# Fitting a minibinder to a molybdenum cofactor guanylyltransferase

Let's begin with a tyrosine. It sat on a helix of our target, the molybdenum cofactor guanylyltransferase of Hahella sp. CCB-MM4, offering a ring to pack against and a hydroxyl for hydrogen bonding. Every structure and outcome you'll meet here was computed, and none rests on a binding measurement.

Here is the target, possibly one domain of the full protein: MKGLILAGGEGSRAGGRDKGLLKWRGIPLASHIAEAMGATCQDILISCNRHLDEYSAITPHCFQDIDTSIKGPLAGLFTAWHYFPDSWFLISACDTPMLTMEYSRRMCSSLPKGNAQVAWDGERRQYLHCLLRPESYPVLKEYLENGGKNVRGWLELLEPELVDFSDCPQLFTNINTLQQLDELDQA

And here is the starting minibinder, 66 residues long: QRLRIERFQTTSENTHLLVFRSASGKRYRFQLELLKGLRFRLVDGPDKYDFDTFRDVLEFVNRNFQ

In silico complex, binder last:
Amino acid sequence: MKGLILAGGEGSRAGGRDKGLLKWRGIPLASHIAEAMGATCQDILISCNRHLDEYSAITPHCFQDIDTSIKGPLAGLFTAWHYFPDSWFLISACDTPMLTMEYSRRMCSSLPKGNAQVAWDGERRQYLHCLLRPESYPVLKEYLENGGKNVRGWLELLEPELVDFSDCPQLFTNINTLQQLDELDQA
Amino acid sequence: QRLRIERFQTTSENTHLLVFRSASGKRYRFQLELLKGLRFRLVDGPDKYDFDTFRDVLEFVNRNFQ
């Protein structure tokens, strides 16, 4: 089982800065997330296209996109599977610093019967917080070859099971600005 | 004695640092290049070896380095 933090897309920046490198309580967001995943994942990978030296200080496994024709978060996922086609991936966005070990523990406590399971926060599916079986990789390749681009569209093809997080939706709080980080400290 | 990947990271466009560690702690350092068609070139000093898949790279390293 490998953890994969998606830090390489357009949604990974805030005010020209990489969200994964914004600091909360003196620690990069990607470091908070890697710690939350480290209890259940043997290796933590970071998909990033800028600041490779800074991300490599967080984890020894950092990759930029190998196929620049692929846009968005699927580019990082494709890159990870190109290197490790037989791996399961536990996925996280880079902007959810409130993640704890409960995310990884619950997602990994029961494997999906099919190819994927996705966190459900009680209102919406968290499509960048999912556990993916390696058999999802051929489906991803076909989706991309047929011109598919978005994560939700691909995940719906897998008919993912839901993992219930309605008791702790705050785990999935997105951070987009420095102001939002200041607000977390005041709570 | 299977070698484990200690570090695998992009260092420049299409170029990666690849470091393996043995159970005894010995380290083996390579450059890995991404070739056209998403194939791989393993660089070990003056020697270069081309592979179709990363799995083939791992098998080669485990066979030739202990």
């Amino acid at each position: 089982m490998k953890g994969l933090i998606l830090a390489g897309g357009e949604g990974s920046r805030a005010g020209g800065r990489d969200k994964g490198l914004l600091k909360w309580r003196g620690i990069p967001l990607a470091s908070h997330i890697a710690e939350a995943m480290g209890a259940t994942c043997q290796d933590i990978l970071i998909s990033c296209n800028r600041h490779l030296d800074e991300y490599s200080a967080i984890t020894p496994h950092c990759f930029q996109d190998i196929d620049t024709s692929i846009k968005g978060p699927l580019a990082g996922l494709f890159t990870a599977w190109h290197y490790f086609p037989d791996s399961w991936f536990l996925i996280s966005a880079c902007d959810t610093p409130m993640l704890t070990m409960e995310y990884s523990r619950r997602m990994c406590s029961s494997l999906p019967k099919g190819n994927a399971q996705v966190a459900w926060d009680g209102e919406r599916r968290q499509y960048l917080h999912c556990l993916l079986r390696p058999e999802s990789y051929p489906v991803l390749k076909e989706y991309l070859e047929n011109g598919g681009k978005n994560v939700r569209g691909w995940l719906e093809l897998l008919e993912p099971e839901l993992v219930d997080f309605s008791d702790c939706p705050q785990l999935f709080t997105n951070i987009n600005t420095l102001q939002q980080l200041d607000e977390l400290d005041q709570a | 004695q299977r070698l484990r990947i200690e570090r695998f990271q992009t260092t420049s466009e299409n170029t990666h640092l690849l470091v393996f560690r043995s159970a005894s702690g010995k380290r083996y350092r390579f450059q890995l290049e991404l070739l056209k068609g998403l194939r791989f070139r393993l660089v070990d000093g003056p020697d270069k070896y081309d592979f179709d898949t990363f799995r083939d790279v791992l098998e080669f390293v485990n066979r030739n380095f202990q």

That tyrosine was the target's Tyr83, flanked by His82 and Phe84. Nearby, the target's strand through His61, Cys62 and Phe63 paired with the binder's first strand. A script chose the mutations, and each step changed one binder residue in the best design so far.

## 1. Phenylalanine 8 to leucine

We started on the binder's first strand. Phe8 made backbone hydrogen bonds with the target's Pro60 and Cys62, while its ring lay against Phe63, Tyr83 and Phe84.

The prediction for leucine was a gain in affinity, and we carried it forward. Leu8 kept the backbone bonds and the packing on Tyr83 and Phe84, though not on Phe63 in this model. The binder's Gln9 now reached the target's Ser56, and its Thr10 reached Phe63. Perhaps a smaller hydrophobic side chain let the strand settle more comfortably.

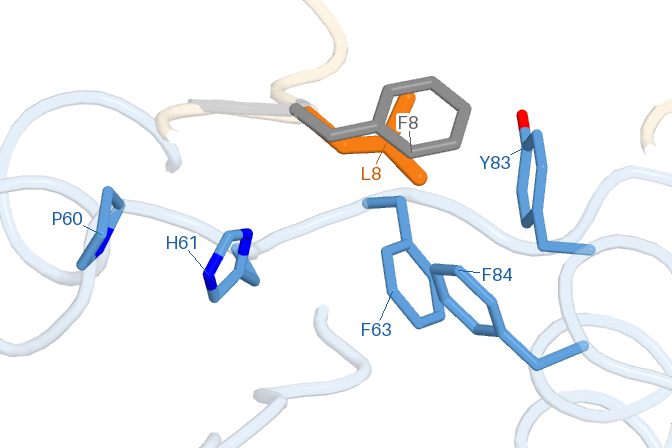
Phenylalanine 8 (gray) to leucine (orange), with the target's Pro60, His61, Phe63, Tyr83 and Phe84 in blue. Each close-up shows one of several predicted models, with close polar atoms joined by dashes; some don't hold up in repeat predictions, and the text doesn't count them.

## 2. Isoleucine 5 to tryptophan

Earlier on the same strand, Ile5 rested against the target's Phe84.

With tryptophan there, affinity was expected to fall, so isoleucine stayed. Trp5 touched the target's Leu45, His61 and Phe84, and its backbone bonded to His61, but the pose shifted. The binder's Glu6 gained hydrogen bonds to Ser56 and Cys62, while Arg7 lost Pro60, and Leu8 lost Phe84 and its backbone bond to Pro60. Accommodating the big ring apparently cost more than the new contacts repaid.

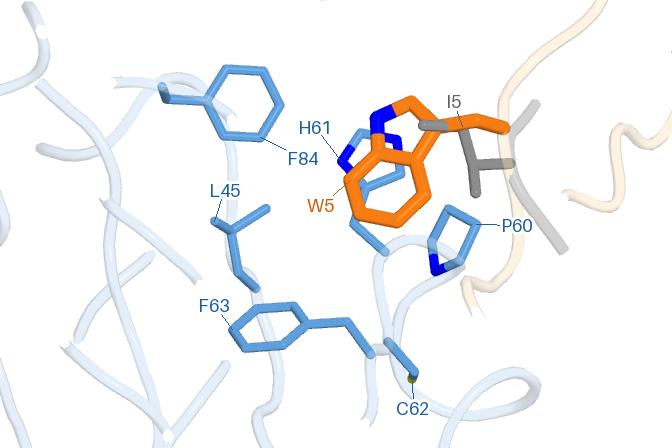
Isoleucine 5 to tryptophan, with the old binder laid onto the new pose, by the target's Leu45, Pro60, His61, Cys62, Phe63 and Phe84.

## 3. Leucine 34 to valine

Over on the third strand, Leu34 packed against Ile66 in a target loop.

The binder bearing valine outperformed the best design so far in the prediction, and took its place. Val34 still met Ile66, and the binder's Gln9 picked up the target's Cys62. Valine's branching near the backbone suits a strand, so it may have steadied the sheet while preserving the hydrophobic contact.

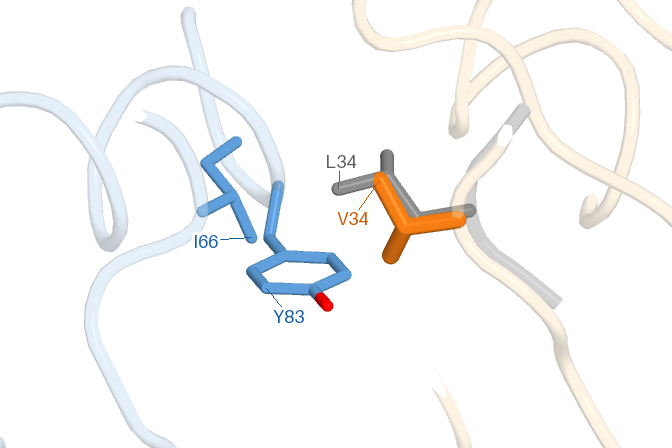
Leucine 34 to valine, near the target's Ile66 and Tyr83.

## 4. Threonine 11 to valine

Back on the first strand, Thr11 had no lasting contact with the target.

Predicted affinity came back essentially flat, and we kept threonine. Valine didn't engage the target either. The two have similar shapes, and the hydroxyl seemed to matter little here.

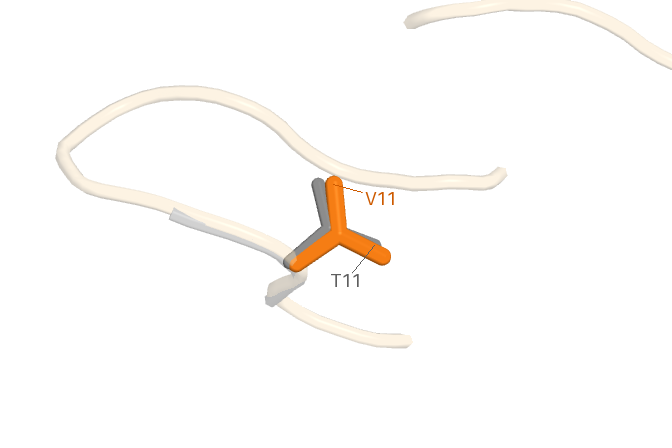
Threonine 11 to valine, with no target residue close enough to draw.

## 5. Phenylalanine 54 to lysine

Now to the binder's helix, where Phe54 leaned on the target's Tyr83 and Phe84.

With lysine, the modelled interface was far worse, and the mutation was dropped. The binder could no longer be placed with confidence, so we had no reliable contacts to read. A flexible, charged chain was probably a poor substitute for a ring against that aromatic surface.

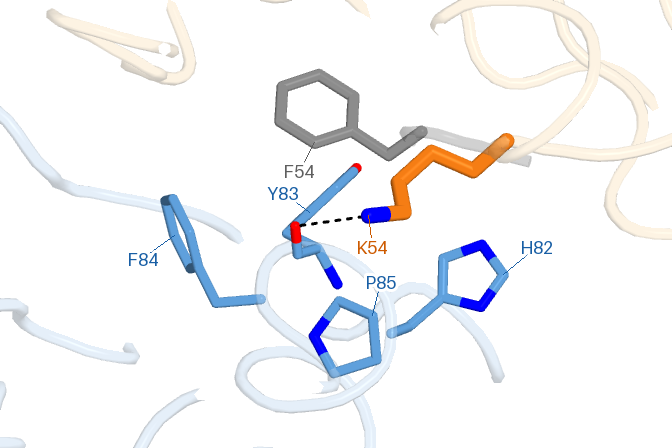
Phenylalanine 54 to lysine, by the target's His82, Tyr83, Phe84 and Pro85.

## 6. Glutamate 6 to tryptophan

Glu6, on the first strand, only grazed the target's Pro60 and His61.

Tryptophan was flagged for a large loss of predicted affinity, so glutamate remained. Trp6 grazed the same residues, and the binder's Leu8 lost the contact it had by then regained with the target's Phe63. The bulk may have disturbed the strand, but so small a change hardly explained so large a drop.

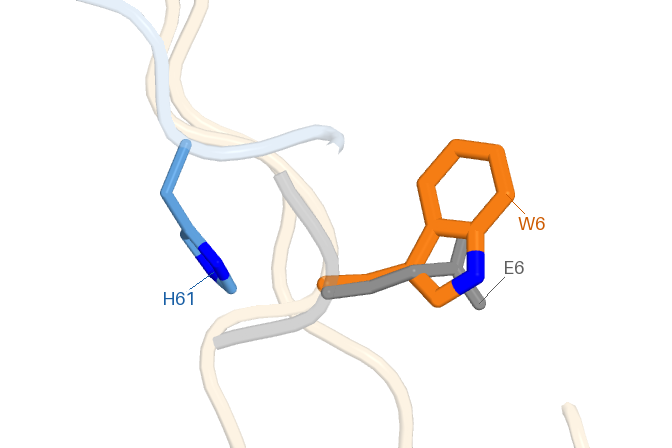
Glutamate 6 to tryptophan, beside the target's His61.

## 7. Leucine 8 to arginine

We returned to Leu8, with its backbone bonded to the target's Pro60 and Cys62 and its side chain among Phe63, Tyr83 and Phe84.

Were the binder to carry arginine, its computed affinity would fall sharply, so we held on to leucine. No trustworthy pose emerged. Phenylalanine and leucine had both been accommodated, which suggested that the trouble lay in pushing a long, charged side chain among those rings.

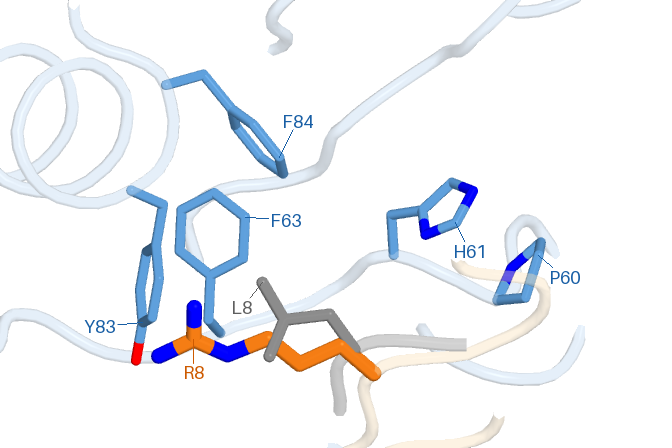
Leucine 8 to arginine, with the variant laid onto the earlier design's pose, by the target's Pro60, His61, Phe63, Tyr83 and Phe84.

## 8. Arginine 4 to methionine

Near the beginning of the first strand, Arg4 made no persistent contact with the target.

The methionine version was predicted to perform like the best design so far, and wasn't adopted. Met4 also stayed out of the interface, so the positive charge here probably contributed little.

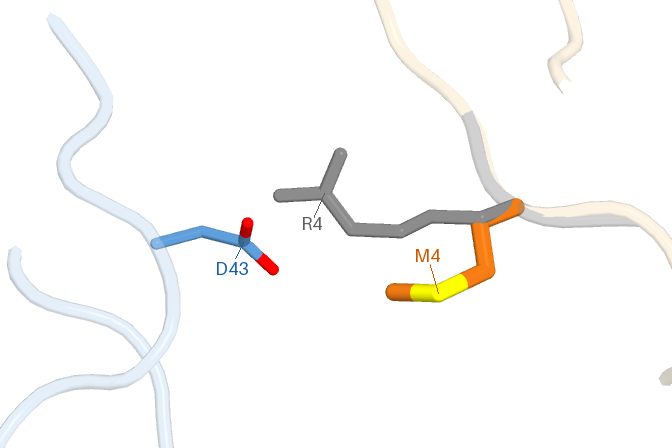
Arginine 4 to methionine, near the target's Asp43.

## 9. Histidine 16 to glutamine

From the binder's second strand, His16 formed a hydrogen bond with the target's Tyr83.

With glutamine, predicted affinity went up, and this became the best design so far. Gln16 kept the bond to Tyr83, while the binder's Gln9 let go of Cys62. A flexible amide might meet the tyrosine more easily than a rigid ring, although the contacts themselves showed no clear reason for the gain.

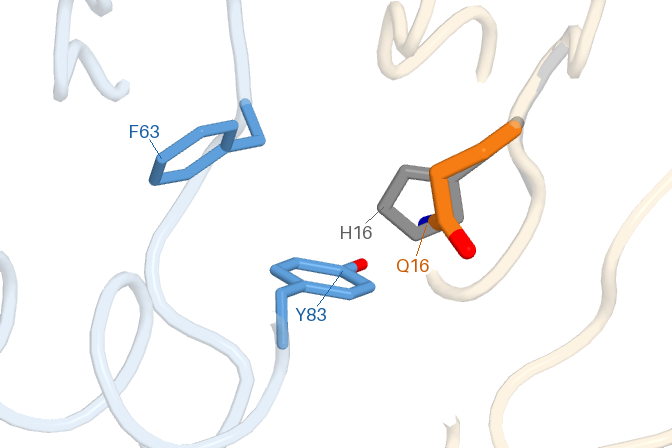
Histidine 16 to glutamine, by the target's Phe63 and Tyr83.

## 10. Serine 12 to alanine

Ser12, toward the far end of the first strand, just brushed the target's Gln64.

With alanine, the computed interface was worse, so serine stayed. Ala12 brushed Gln64 in much the same way, leaving the loss unexplained by target contacts. The hydroxyl may have helped the binder hold its local shape.

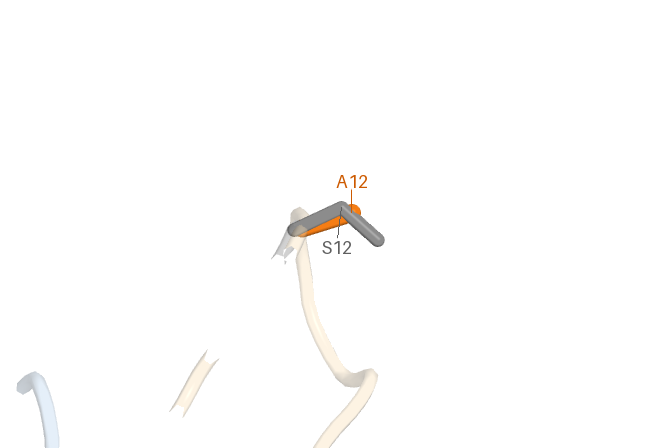
Serine 12 to alanine, with no target residue near enough to show.

## 11. Leucine 38 to isoleucine

On the fourth strand, Leu38 nestled among the target's Ile66, Asp67, Phe78 and His82, and its backbone formed a hydrogen bond with His82.

The forecast for isoleucine was a large loss of affinity, and we set it aside. Ile38 had the same packing partners, but the bond to His82 disappeared, and the binder's Phe54 lost the target's Phe84. Notice that only a branch point had moved. Bringing it closer to the backbone may have changed how this part of the binder sat.

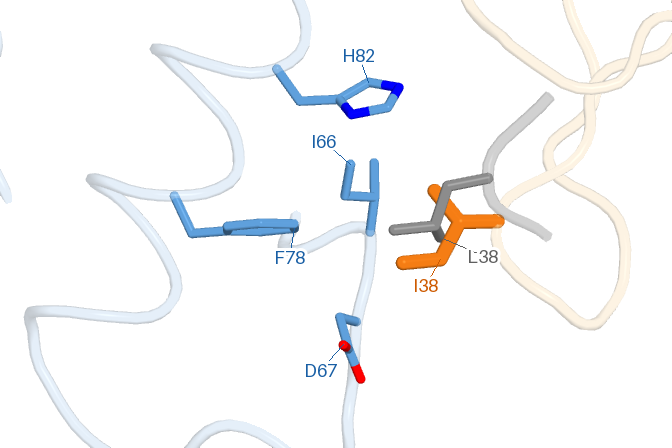
Leucine 38 to isoleucine, among the target's Ile66, Asp67, Phe78 and His82.

## 12. Threonine 15 to isoleucine

Thr15, on the second strand, had no regular partner on the target.

With isoleucine, affinity was predicted to drop steeply, and threonine was retained. Ile15 found no partner either, so the interface offered no explanation. An effect on the binder's own structure was one possibility.

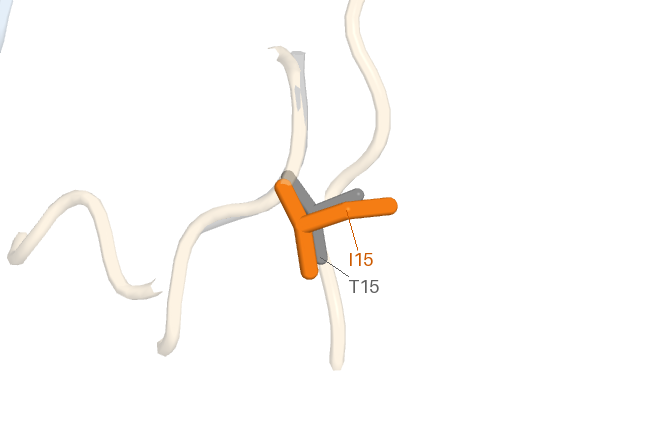
Threonine 15 to isoleucine, with no target residue within drawing range.

## 13. Leucine 32 to glutamate

On the third strand, Leu32 made only glancing contact with the target's Tyr83.

The binder bearing glutamate fell far short of the best design so far in the calculation, and went no further. Glu32 still skimmed Tyr83, but the binder's Phe54 came away from the target's Phe84. Leucine may have supported the hydrophobic packing behind the binding face, where a charge would be costly.

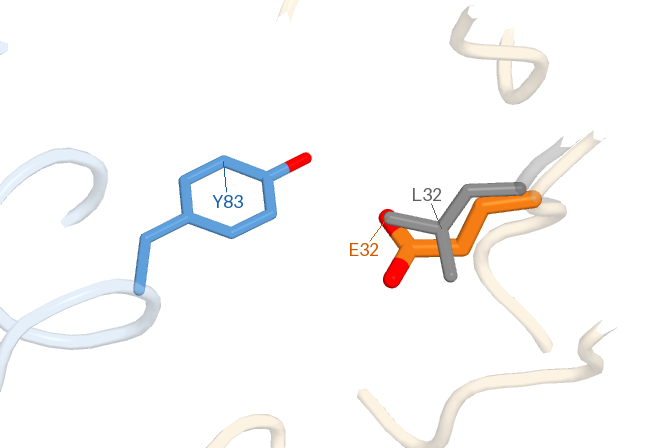
Leucine 32 to glutamate, near the target's Tyr83.

## 14. Arginine 55 to histidine

From the binder's helix, Arg55 formed a salt bridge with Asp86 in a target loop.

Histidine sent predicted affinity sharply down, so arginine stayed. His55 held no stable contact with the target. Being shorter and mostly uncharged, it presumably lacked the reach and the charge to pair with the aspartate.

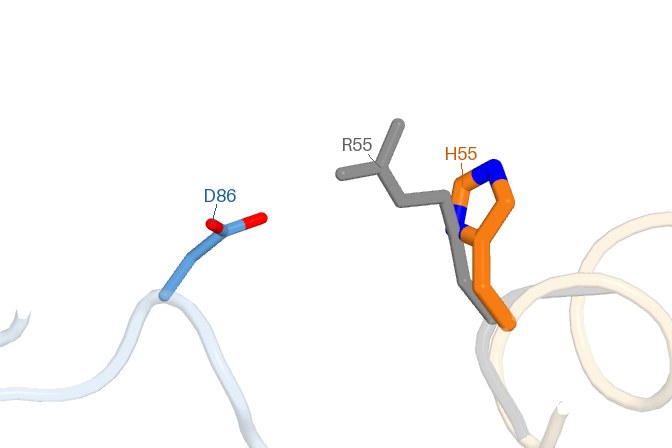
Arginine 55 to histidine, by the target's Asp86.

## 15. Phenylalanine 54 to tryptophan

Next door, we revisited Phe54 and its packing against the target's Tyr83 and Phe84.

With tryptophan, the modelled interface was about as good as before, and we kept phenylalanine. Trp54 packed on His82 and Tyr83 and bonded to the backbone of Tyr83. The backbones of the binder's Glu6 and Asn14 gained hydrogen bonds to the target's His61 and Gln64, respectively. However, the binder's Gln16 lost its bond to Tyr83, Leu38 its bond to His82, and Arg55 its salt bridge. Unlike lysine, another aromatic seemed acceptable, with gains and losses roughly cancelling.

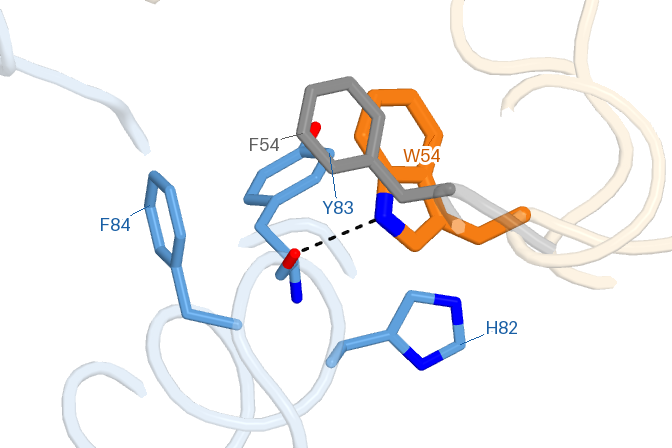
Phenylalanine 54 to tryptophan, by the target's His82, Tyr83 and Phe84.

## What this target wants

The best design overall came from step 9 and carried Leu8, Gln16 and Val34. Its interface was confidently modelled, and it was predicted to bind far better than the starting design.

Here is its sequence: QRLRIERLQTTSENTQLLVFRSASGKRYRFQLEVLKGLRFRLVDGPDKYDFDTFRDVLEFVNRNFQ

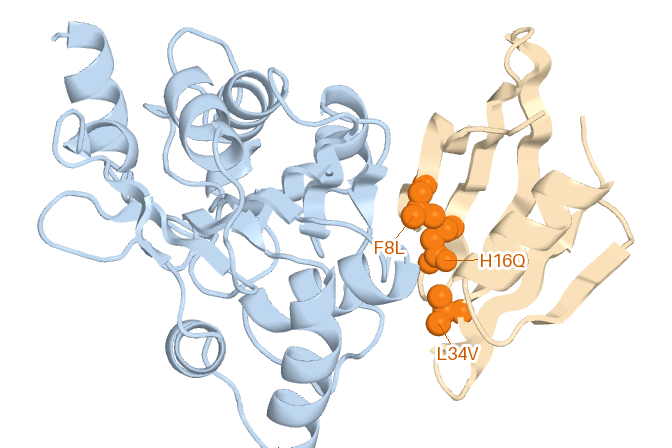
The whole final complex, with the target pale blue, the binder pale orange and the side chains that differ from the start as orange spheres.

So what should you take home? The predictions favored a binder strand paired with the target's backbone, through Leu8 to Pro60 and Cys62, and through Thr10 to Cys62 and Gln64. They favored hydrophobic cover for the target's aromatic patch around Tyr83, with leucine at binder position 8, isoleucine over tryptophan at 5, and an aromatic ring at 54. The binder's Phe40, never varied, also packed on His82 and Tyr83.

Around that patch, they preferred glutamine at 16 to bond with the target's Tyr83, valine at 34 against Ile66, leucine at 38 beside Phe78 and His82, and arginine at 55 to reach Asp86.

They argued against the charged replacements tried at binder positions 8, 32 and 54, tryptophan at 5 or 6, and isoleucine at 38. And while positions 4 and 11 tolerated their mutations, the predictions favored keeping Ser12 and Thr15, even though these hardly met the target at all.